Designing a minibinder against a DUF1492 protein

This site on the DUF1492 domain-containing protein from Lachnotalea glycerini poses a problem of mixed chemistry. Its largely helical surface sets aromatic and aliphatic side chains among acids and bases, so a binder has to cover nonpolar groups without leaving buried charges unpaired. All structures and effects on binding described here are computed predictions, not laboratory measurements.

Target sequence: MRSKHHMSSTHTRRKAKAEAALKGVIMRSGSRKRVNEMTKEELSQIYYLNREIIMWQKELSKLESKSLIKGQDFTGMPFIPGISDKTANAAIEKAEIQAIIQGKLTEIQVQRKRIMEYINDVDDSLTRQIIYLRNVSCMKWREVADTIGGNNTEDSVKQAYKRFFEKQSKLSHMSRSRVLI

Starting binder, 68 residues: QKSREEIIELLTKFRQAMRKLPRKMQKKLKENDDDDDDDDDIDKIMKKYLKKTKKIRKSFRKKVKKLL

Predicted starting complex, target first:
């Protein structure tokens, strides 16, 4: 942390990390190579996976918070006795949540390289920024607009995103675009 | 020995159920004219997702607890 701000929250850290990585995306020139196509549905799956991971991490934190030391450590001699219902339930629930998180992390790891290559091949710089901030950084639309800045609003970035994919769907069977004259 | 194998089977079934649920819910979002890009709609779906896991998780916990 190079900043003196209150950057203790997970949400704030994600924003700072996304802003630094966005700089790298902006500086990369567009590629002229054909790349694997990604559908909006595939990109949305990455967004949803990130949302799920964040949600389950919060649930794990809640569980760990509630597993308070009831004020004291009674002997410091735990071993493997019969576990009480509360202790067994908490341990099993923690293991459930950890298993869910691990499975989703494995799932998303496969997709990261592919989505970054796709983003790098998008010609329009604004569209590259929107897709990265939305689908990779898992930002809400207001956060995407705030991070890009300029005259962008929540509605403008959302509409630009939707229009890009609507065009991509139509152009998959047709000649390209409006560089006509 | 047997309990170990039964726990592994339970964990496998649990992971499968937890993997399939979000895909079904995302598909329903698109089919019901909900805007799959609207943050409020997505937040509602994420809340429903969490609630729908309760039955799966409760069943899993009960079965594992019997083996301990």
């Amino acid at each position: 942390m190079r900043s003196k701000h209150h950057m203790s929250s997970t949400h704030t850290r994600r924003k700072a990390k996304a802003e630094a990585a966005l700089k790298g995306v902006i500086m990369r020139s567009g590629s002229r190579k054909r790349v694997n196509e990604m559908t909006k549905e595939e990109l949305s799956q990455i967004y949803y996976l990130n949302r799920e991971i964040i949600m389950w991490q919060k649930e794990l934190s809640k569980l760990e918070s509630k597993s308070l030391i009831k004020g004291q450590d009674f002997t410091g001699m735990p071993f493997i006795p019969g576990i009480s219902d509360k202790t067994a339930n908490a341990a099993i629930e923690k293991a459930e949540i950890q298993a869910i998180i691990q499975g989703k992390l494995t799932e998303i790891q496969v997709q990261r390289k592919r989505i970054m290559e796709y983003i790098n091949d998008v010609d329009d710089s604004l569209t590259r920024q929107i897709i990265y901030l939305r689908n990779v950084s898992c930002m809400k639309w207001r956060e995407v607009a705030d991070t890009i800045g300029g005259n962008n609003t929540e509605d403008s970035v959302k509409q630009a995103y939707k229009r890009f994919f609507e065009k991509q769907s139509k152009l998959s069977h047709m000649s390209r675009s409006r560089v006509l004259i | 020995q047997k309990s170990r194998e039964e726990i592994i089977e339970l964990l496998t079934k649990f992971r499968q159920a937890m993997r399939k649920l979000p895909r079904k819910m995302q598909k329903k979002l698109k089919e019901n004219d909900d805007d799959d890009d609207d943050d409020d709609d997505i937040d509602k779906i994420m809340k429903k997702y969490l609630k729908k896991t309760k039955k799966i998780r409760k069943s899993f916990r009960k079965k594992v607890k019997k083996l301990l």

The binder has two helices joined by an acidic loop. In the starting model, the loop and its neighbours meet target K40, R134, K158 and K162, while the second helix runs across target Y48, M55 and W56 toward E96. Each mutant is made from the running best and compared with it.

1. M46I is expected to help, and becomes the running best. In the binder's second helix, methionine lies against target R51 and E52, whereas isoleucine meets E52 and M55. The binder shifts, losing some loop salt bridges but pairing its R15 with target E96 and gaining hydrogen bonds to target Q45 and Y48. The shorter, branched side chain may let both helices settle more favorably.

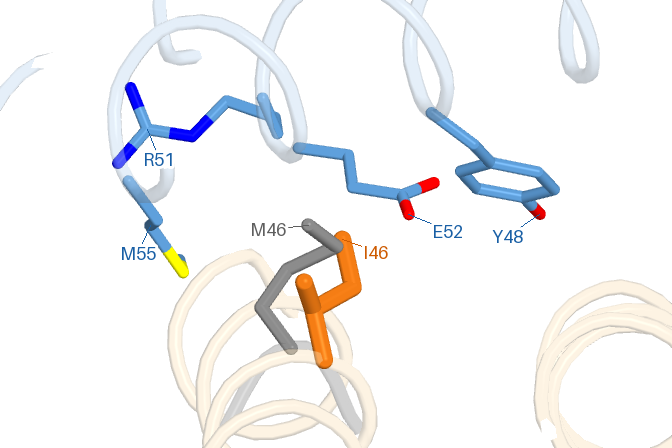
Binder M46I beside target Y48, R51, E52 and M55, with the old side chain gray, the new one orange and target residues blue. These views use one predicted model apiece and draw its polar contacts as dashes; the text goes by what most predictions agree on, which may be fewer bonds.

2. D39E+I46L is predicted to be harmful. Binder D39, at the start of the second helix, forms a salt bridge with target R134, touches K140 and W141, and hydrogen-bonds to the W141 backbone. The longer glutamate trades all this for a salt bridge with target R51, while leucine keeps the contacts of isoleucine and adds R51. The pose moves. Losing the aspartate's network is a plausible cost, but the two replacements cannot be separated.

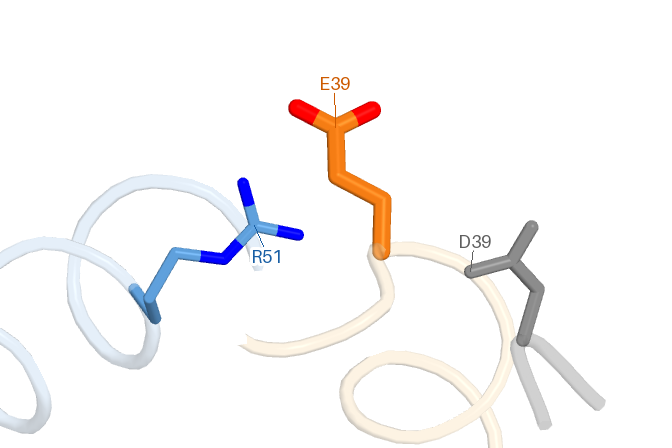
Binder D39E with target R51, the old binder superimposed on the new pose.

3. L68Y is predicted to be tolerated, leaving the running best unchanged. The binder's terminal leucine only grazes target D85, and tyrosine finds no lasting partner. Although the hydrogen bond to target Q45 disappears, this end of the chain seems to contribute little.

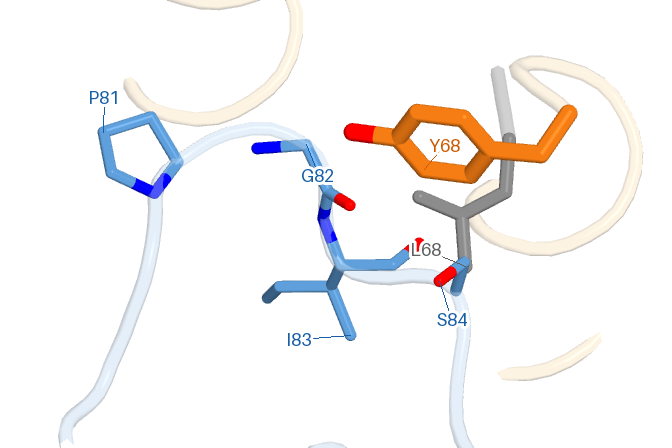
Binder L68Y near target P81, G82, I83 and S84, the old binder superimposed on the new pose.

4. L29I is expected to hurt. Both isomers reach from the binder's first helix to target Y48, but the mutant loses hydrogen bonds to target Q45 and W141. Branching closer to the backbone may alter the fit against the ring enough to disturb these polar contacts.

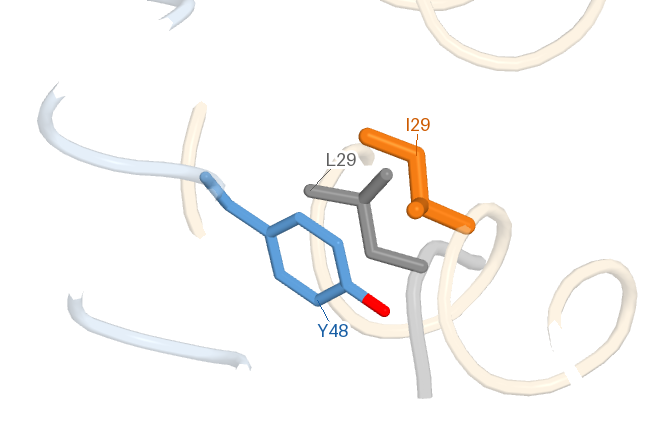
Binder L29I beside target Y48.

5. Together, I46Y+K54E are predicted to be damaging. Tyrosine retains contact with target E52 and M55, adds R51, and hydrogen-bonds to the backbone of Y48 and E52. Further along the second helix, glutamate removes a positive charge near target K62 but finds no partner. These apparent gains come with a shifted pose that breaks the salt bridge between binder R15 and target E96. The bulky ring may be responsible, though neither replacement is tested alone.

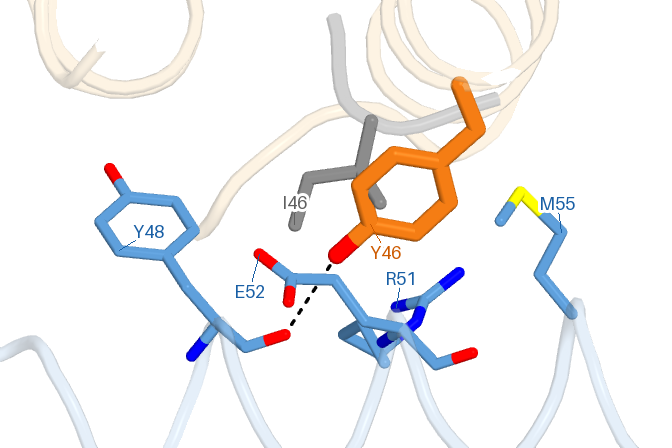
Binder I46Y among target Y48, R51, E52 and M55.

6. Y49K is expected to hurt badly. In the running best, this second-helix tyrosine has no persistent target contact. Lysine gains a salt bridge with target E52 but also approaches target K104, and polar links to target Q45, Y48 and E96 are lost. Charge repulsion could contribute, as could removing a ring that may support the binder's own fold.

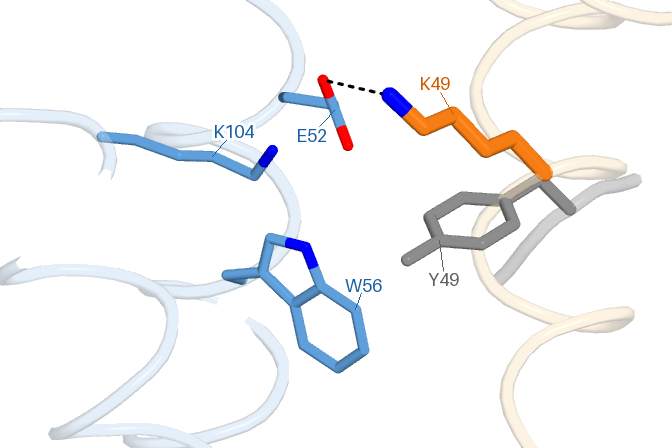
Binder Y49K with target E52, W56 and K104.

7. L11K is predicted to be severely damaging. Leucine, in the binder's first helix, merely brushes target E96, and lysine holds no contact there. Elsewhere, binder F14, I42 and D43 lose contact with target E96, Y48 and M55, respectively. The local contacts do not explain so large an effect; perhaps a charge here disrupts packing between the binder's helices.

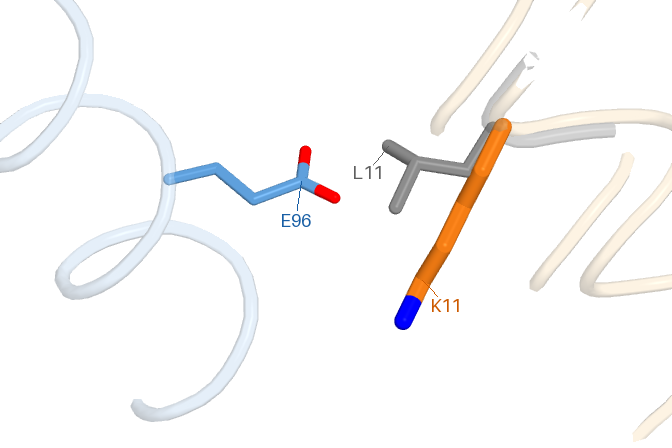
Binder L11K near target E96, the old binder superimposed on the new pose.

8. Q1S+D35N is predicted to be harmless, but brings no gain and is not kept. Neither the binder's first residue nor position 35, at the end of its first helix, steadily engages the target before or after. That probably explains the indifference, despite a lost hydrogen bond to target Y48.

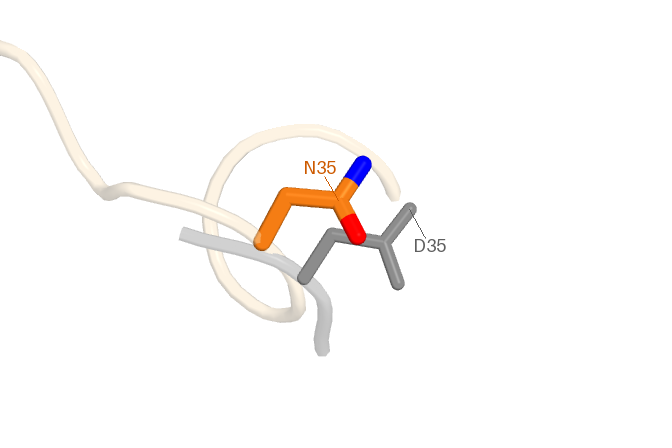
Binder D35N, with no target residue close enough to be drawn.

9. D43N+K65P is predicted to be very harmful. In the running best, binder D43 forms salt bridges with target R51 and K140 and touches M55, while binder K65 rests against target D85. The mutant cannot be placed reliably, so its contacts are unknown. Asparagine removes a well-paired charge, and proline can break the second helix; either or both could be at fault.

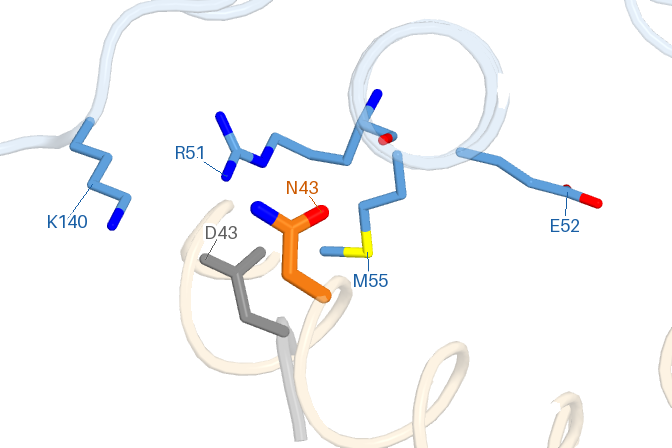
Binder D43N with target R51, E52, M55 and K140, the mutant superimposed on the earlier design's pose.

10. T53V+F60W is expected neither to help nor to hurt, so the running best stands. Both sit in the binder's second helix. Valine touches target W56 as the similarly shaped threonine does, suggesting that the hydroxyl is dispensable. Tryptophan gives up phenylalanine's contact with target I92 and establishes nothing in its place.

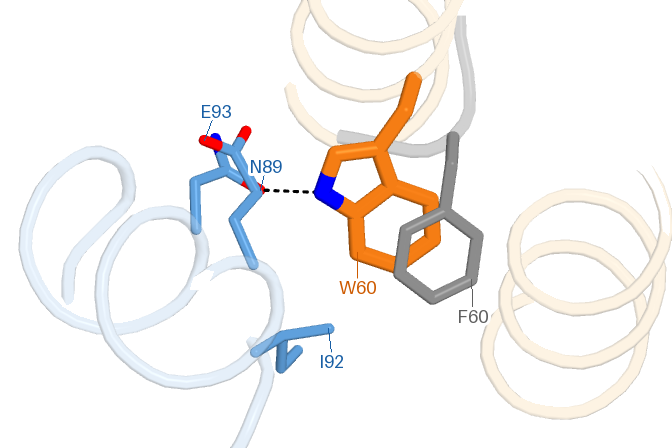
Binder F60W near target N89, I92 and E93.

11. F14L is predicted to be advantageous, and joins M46I in the running best. Either side chain touches target E96 from the first helix, but the pose changes. Binder L11 now meets target A95, and binder R15 exchanges its salt bridge for contacts with target A99 and G103. Hydrogen bonds to target Q45 and Y48 also go. The smaller side chain may allow a closer fit that outweighs these polar losses.

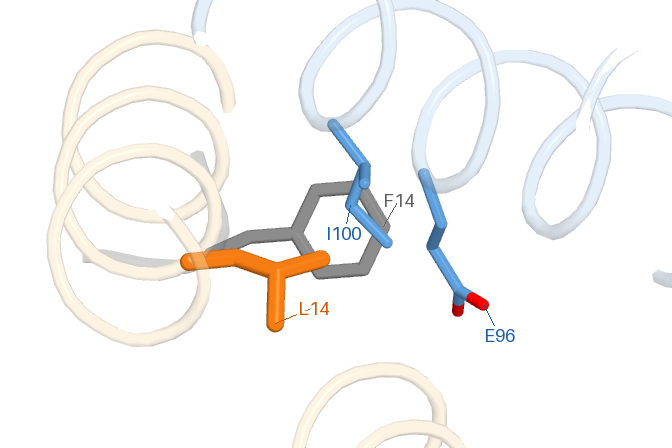
Binder F14L with target E96 and I100, the old binder superimposed on the new pose.

12. D37G+R57Y is predicted to be helpful, and both replacements are carried forward. In the loop, aspartate's links to target R134 and W141 give way to a hydrogen bond from the glycine backbone to target K158. In the second helix, arginine contacts target W56 and E96 and pairs with E93, whereas tyrosine lies against E96 and I100. The binder moves, shedding some first-helix contacts while its D36 pairs with target K162. Loop flexibility and added nonpolar contact may both matter, but the credit cannot be divided.

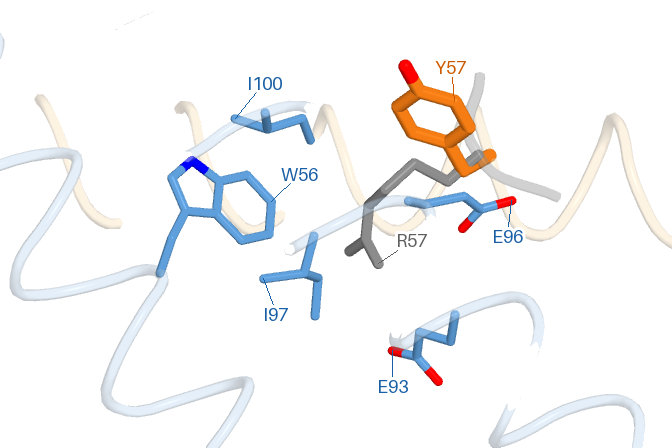
Binder R57Y among target W56, E93, E96, I97 and I100.

13. K47A+L50V is predicted to be tolerated, without displacing the running best. In the middle of the second helix, alanine preserves lysine's contact with target M55, while valine keeps leucine's contact with target W56 but no longer reaches M55. Smaller side chains apparently suffice here, perhaps because both target residues remain covered.

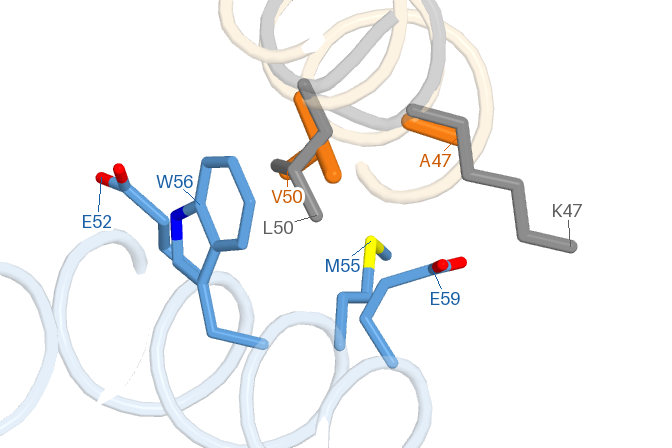
Binder K47A+L50V with target E52, M55, W56 and E59.

14. I42Q+L50W is expected to hurt greatly. In the running best, binder I42 sits against target Y47 and Y48, and binder L50 against target M55 and W56. No dependable arrangement emerges for the mutant. A polar amide may suit the tyrosine patch poorly, and tryptophan may crowd the second helix off the surface, but their separate effects are unknown.

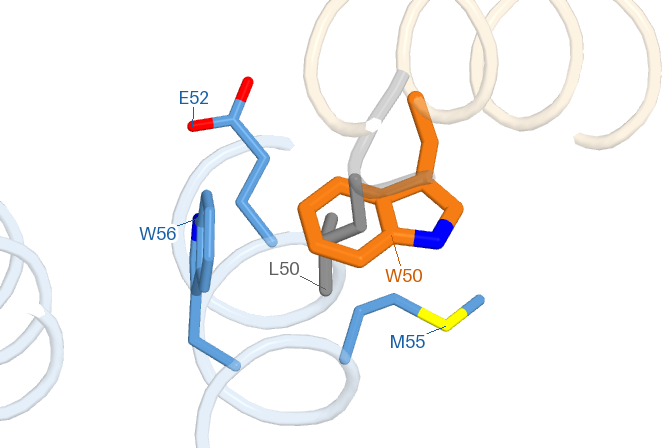
Binder L50W with target E52, M55 and W56.

15. D33L is predicted to be highly damaging. Late in the first helix, aspartate forms a salt bridge with target K40; leucine touches K40 and E41 but can pair with neither charge. The pose shifts, and binder K30 loses its salt bridge to target E41, as binder G37 does its hydrogen bond to target K158. This patch appears to need complementary charge more than nonpolar cover.

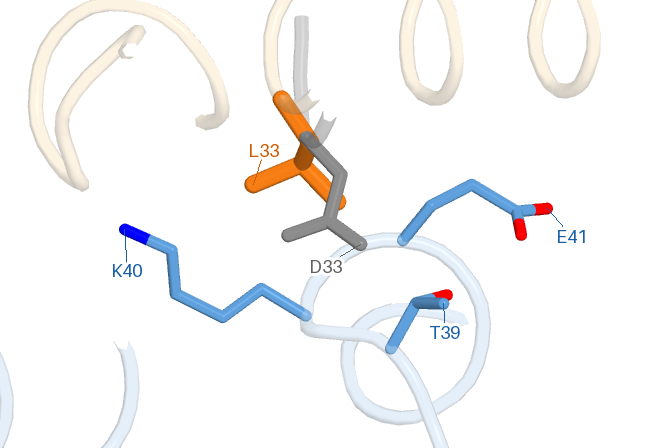
Binder D33L with target T39, K40 and E41, the old binder superimposed on the new pose.

16. L29M is predicted to be harmful. Methionine still reaches target Y48 from the first helix, but binder I46 loses contact with that ring, and binder K30 no longer lies snugly against target E41. Since isoleucine also fares worse here, leucine's particular shape seems to matter beyond its hydrophobicity.

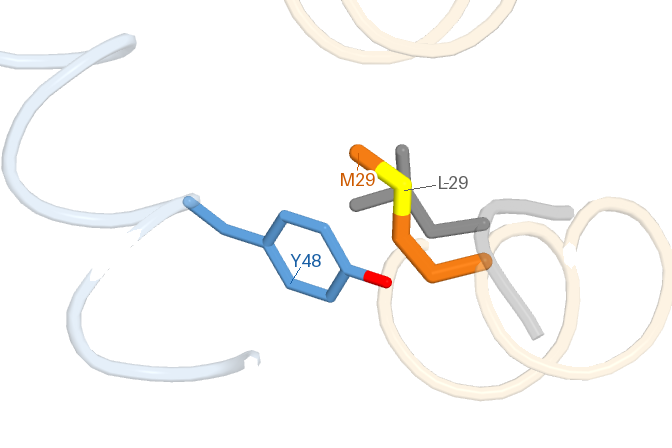
Binder L29M beside target Y48.

The best design overall is F14L+D37G+M46I+R57Y. It is predicted to be far better than the starting binder, and its interface is modelled with confidence.

Final sequence: QKSREEIIELLTKLRQAMRKLPRKMQKKLKENDDDDGDDDDIDKIIKKYLKKTKKIYKSFRKKVKKLL

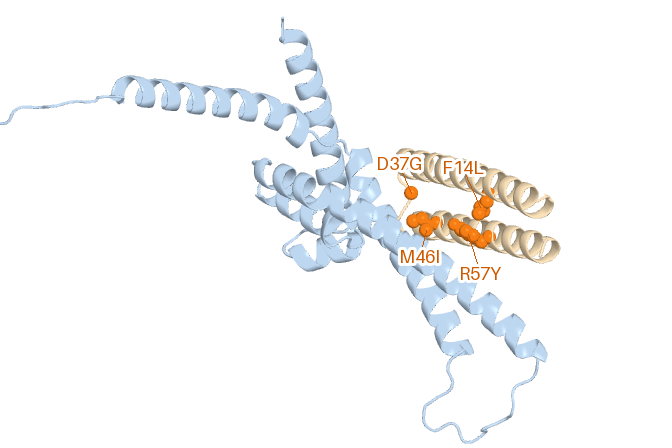
The whole final complex, with the target pale blue, the binder pale orange and side chains that differ from the start as orange spheres.

The predictions favor a strip of moderately sized nonpolar side chains over target Y47, Y48, M55 and W56, supplied by binder L29, I42, I46 and L50. Leucine is preferred at 29 and isoleucine at 46, while valine is tolerated at 50 and 53 in the pairs tried. Near target E96 and I100, the models favor leucine over phenylalanine at binder position 14, and tyrosine at 57 when combined with glycine at 37 in the loop.

Around that strip, they favor matched charges. Binder D33 pairs with target K40, binder D36 with target K162, binder D39 with target R134, and binder D43 with target R51 and K140. Binder K30, K54, R61 and K65 answer target E41, E59, E96 and D85, respectively.

The clearest things to avoid in the binder are lysine at 11 or 49 and leucine in place of D33. Paired replacements also caution, less directly, against lengthening D39, neutralizing D43, making I42 polar, putting large rings at 46 or 50, or introducing proline into the second helix. In these predictions, a new local contact is worth having only if the rest of the binder still sits well on the target.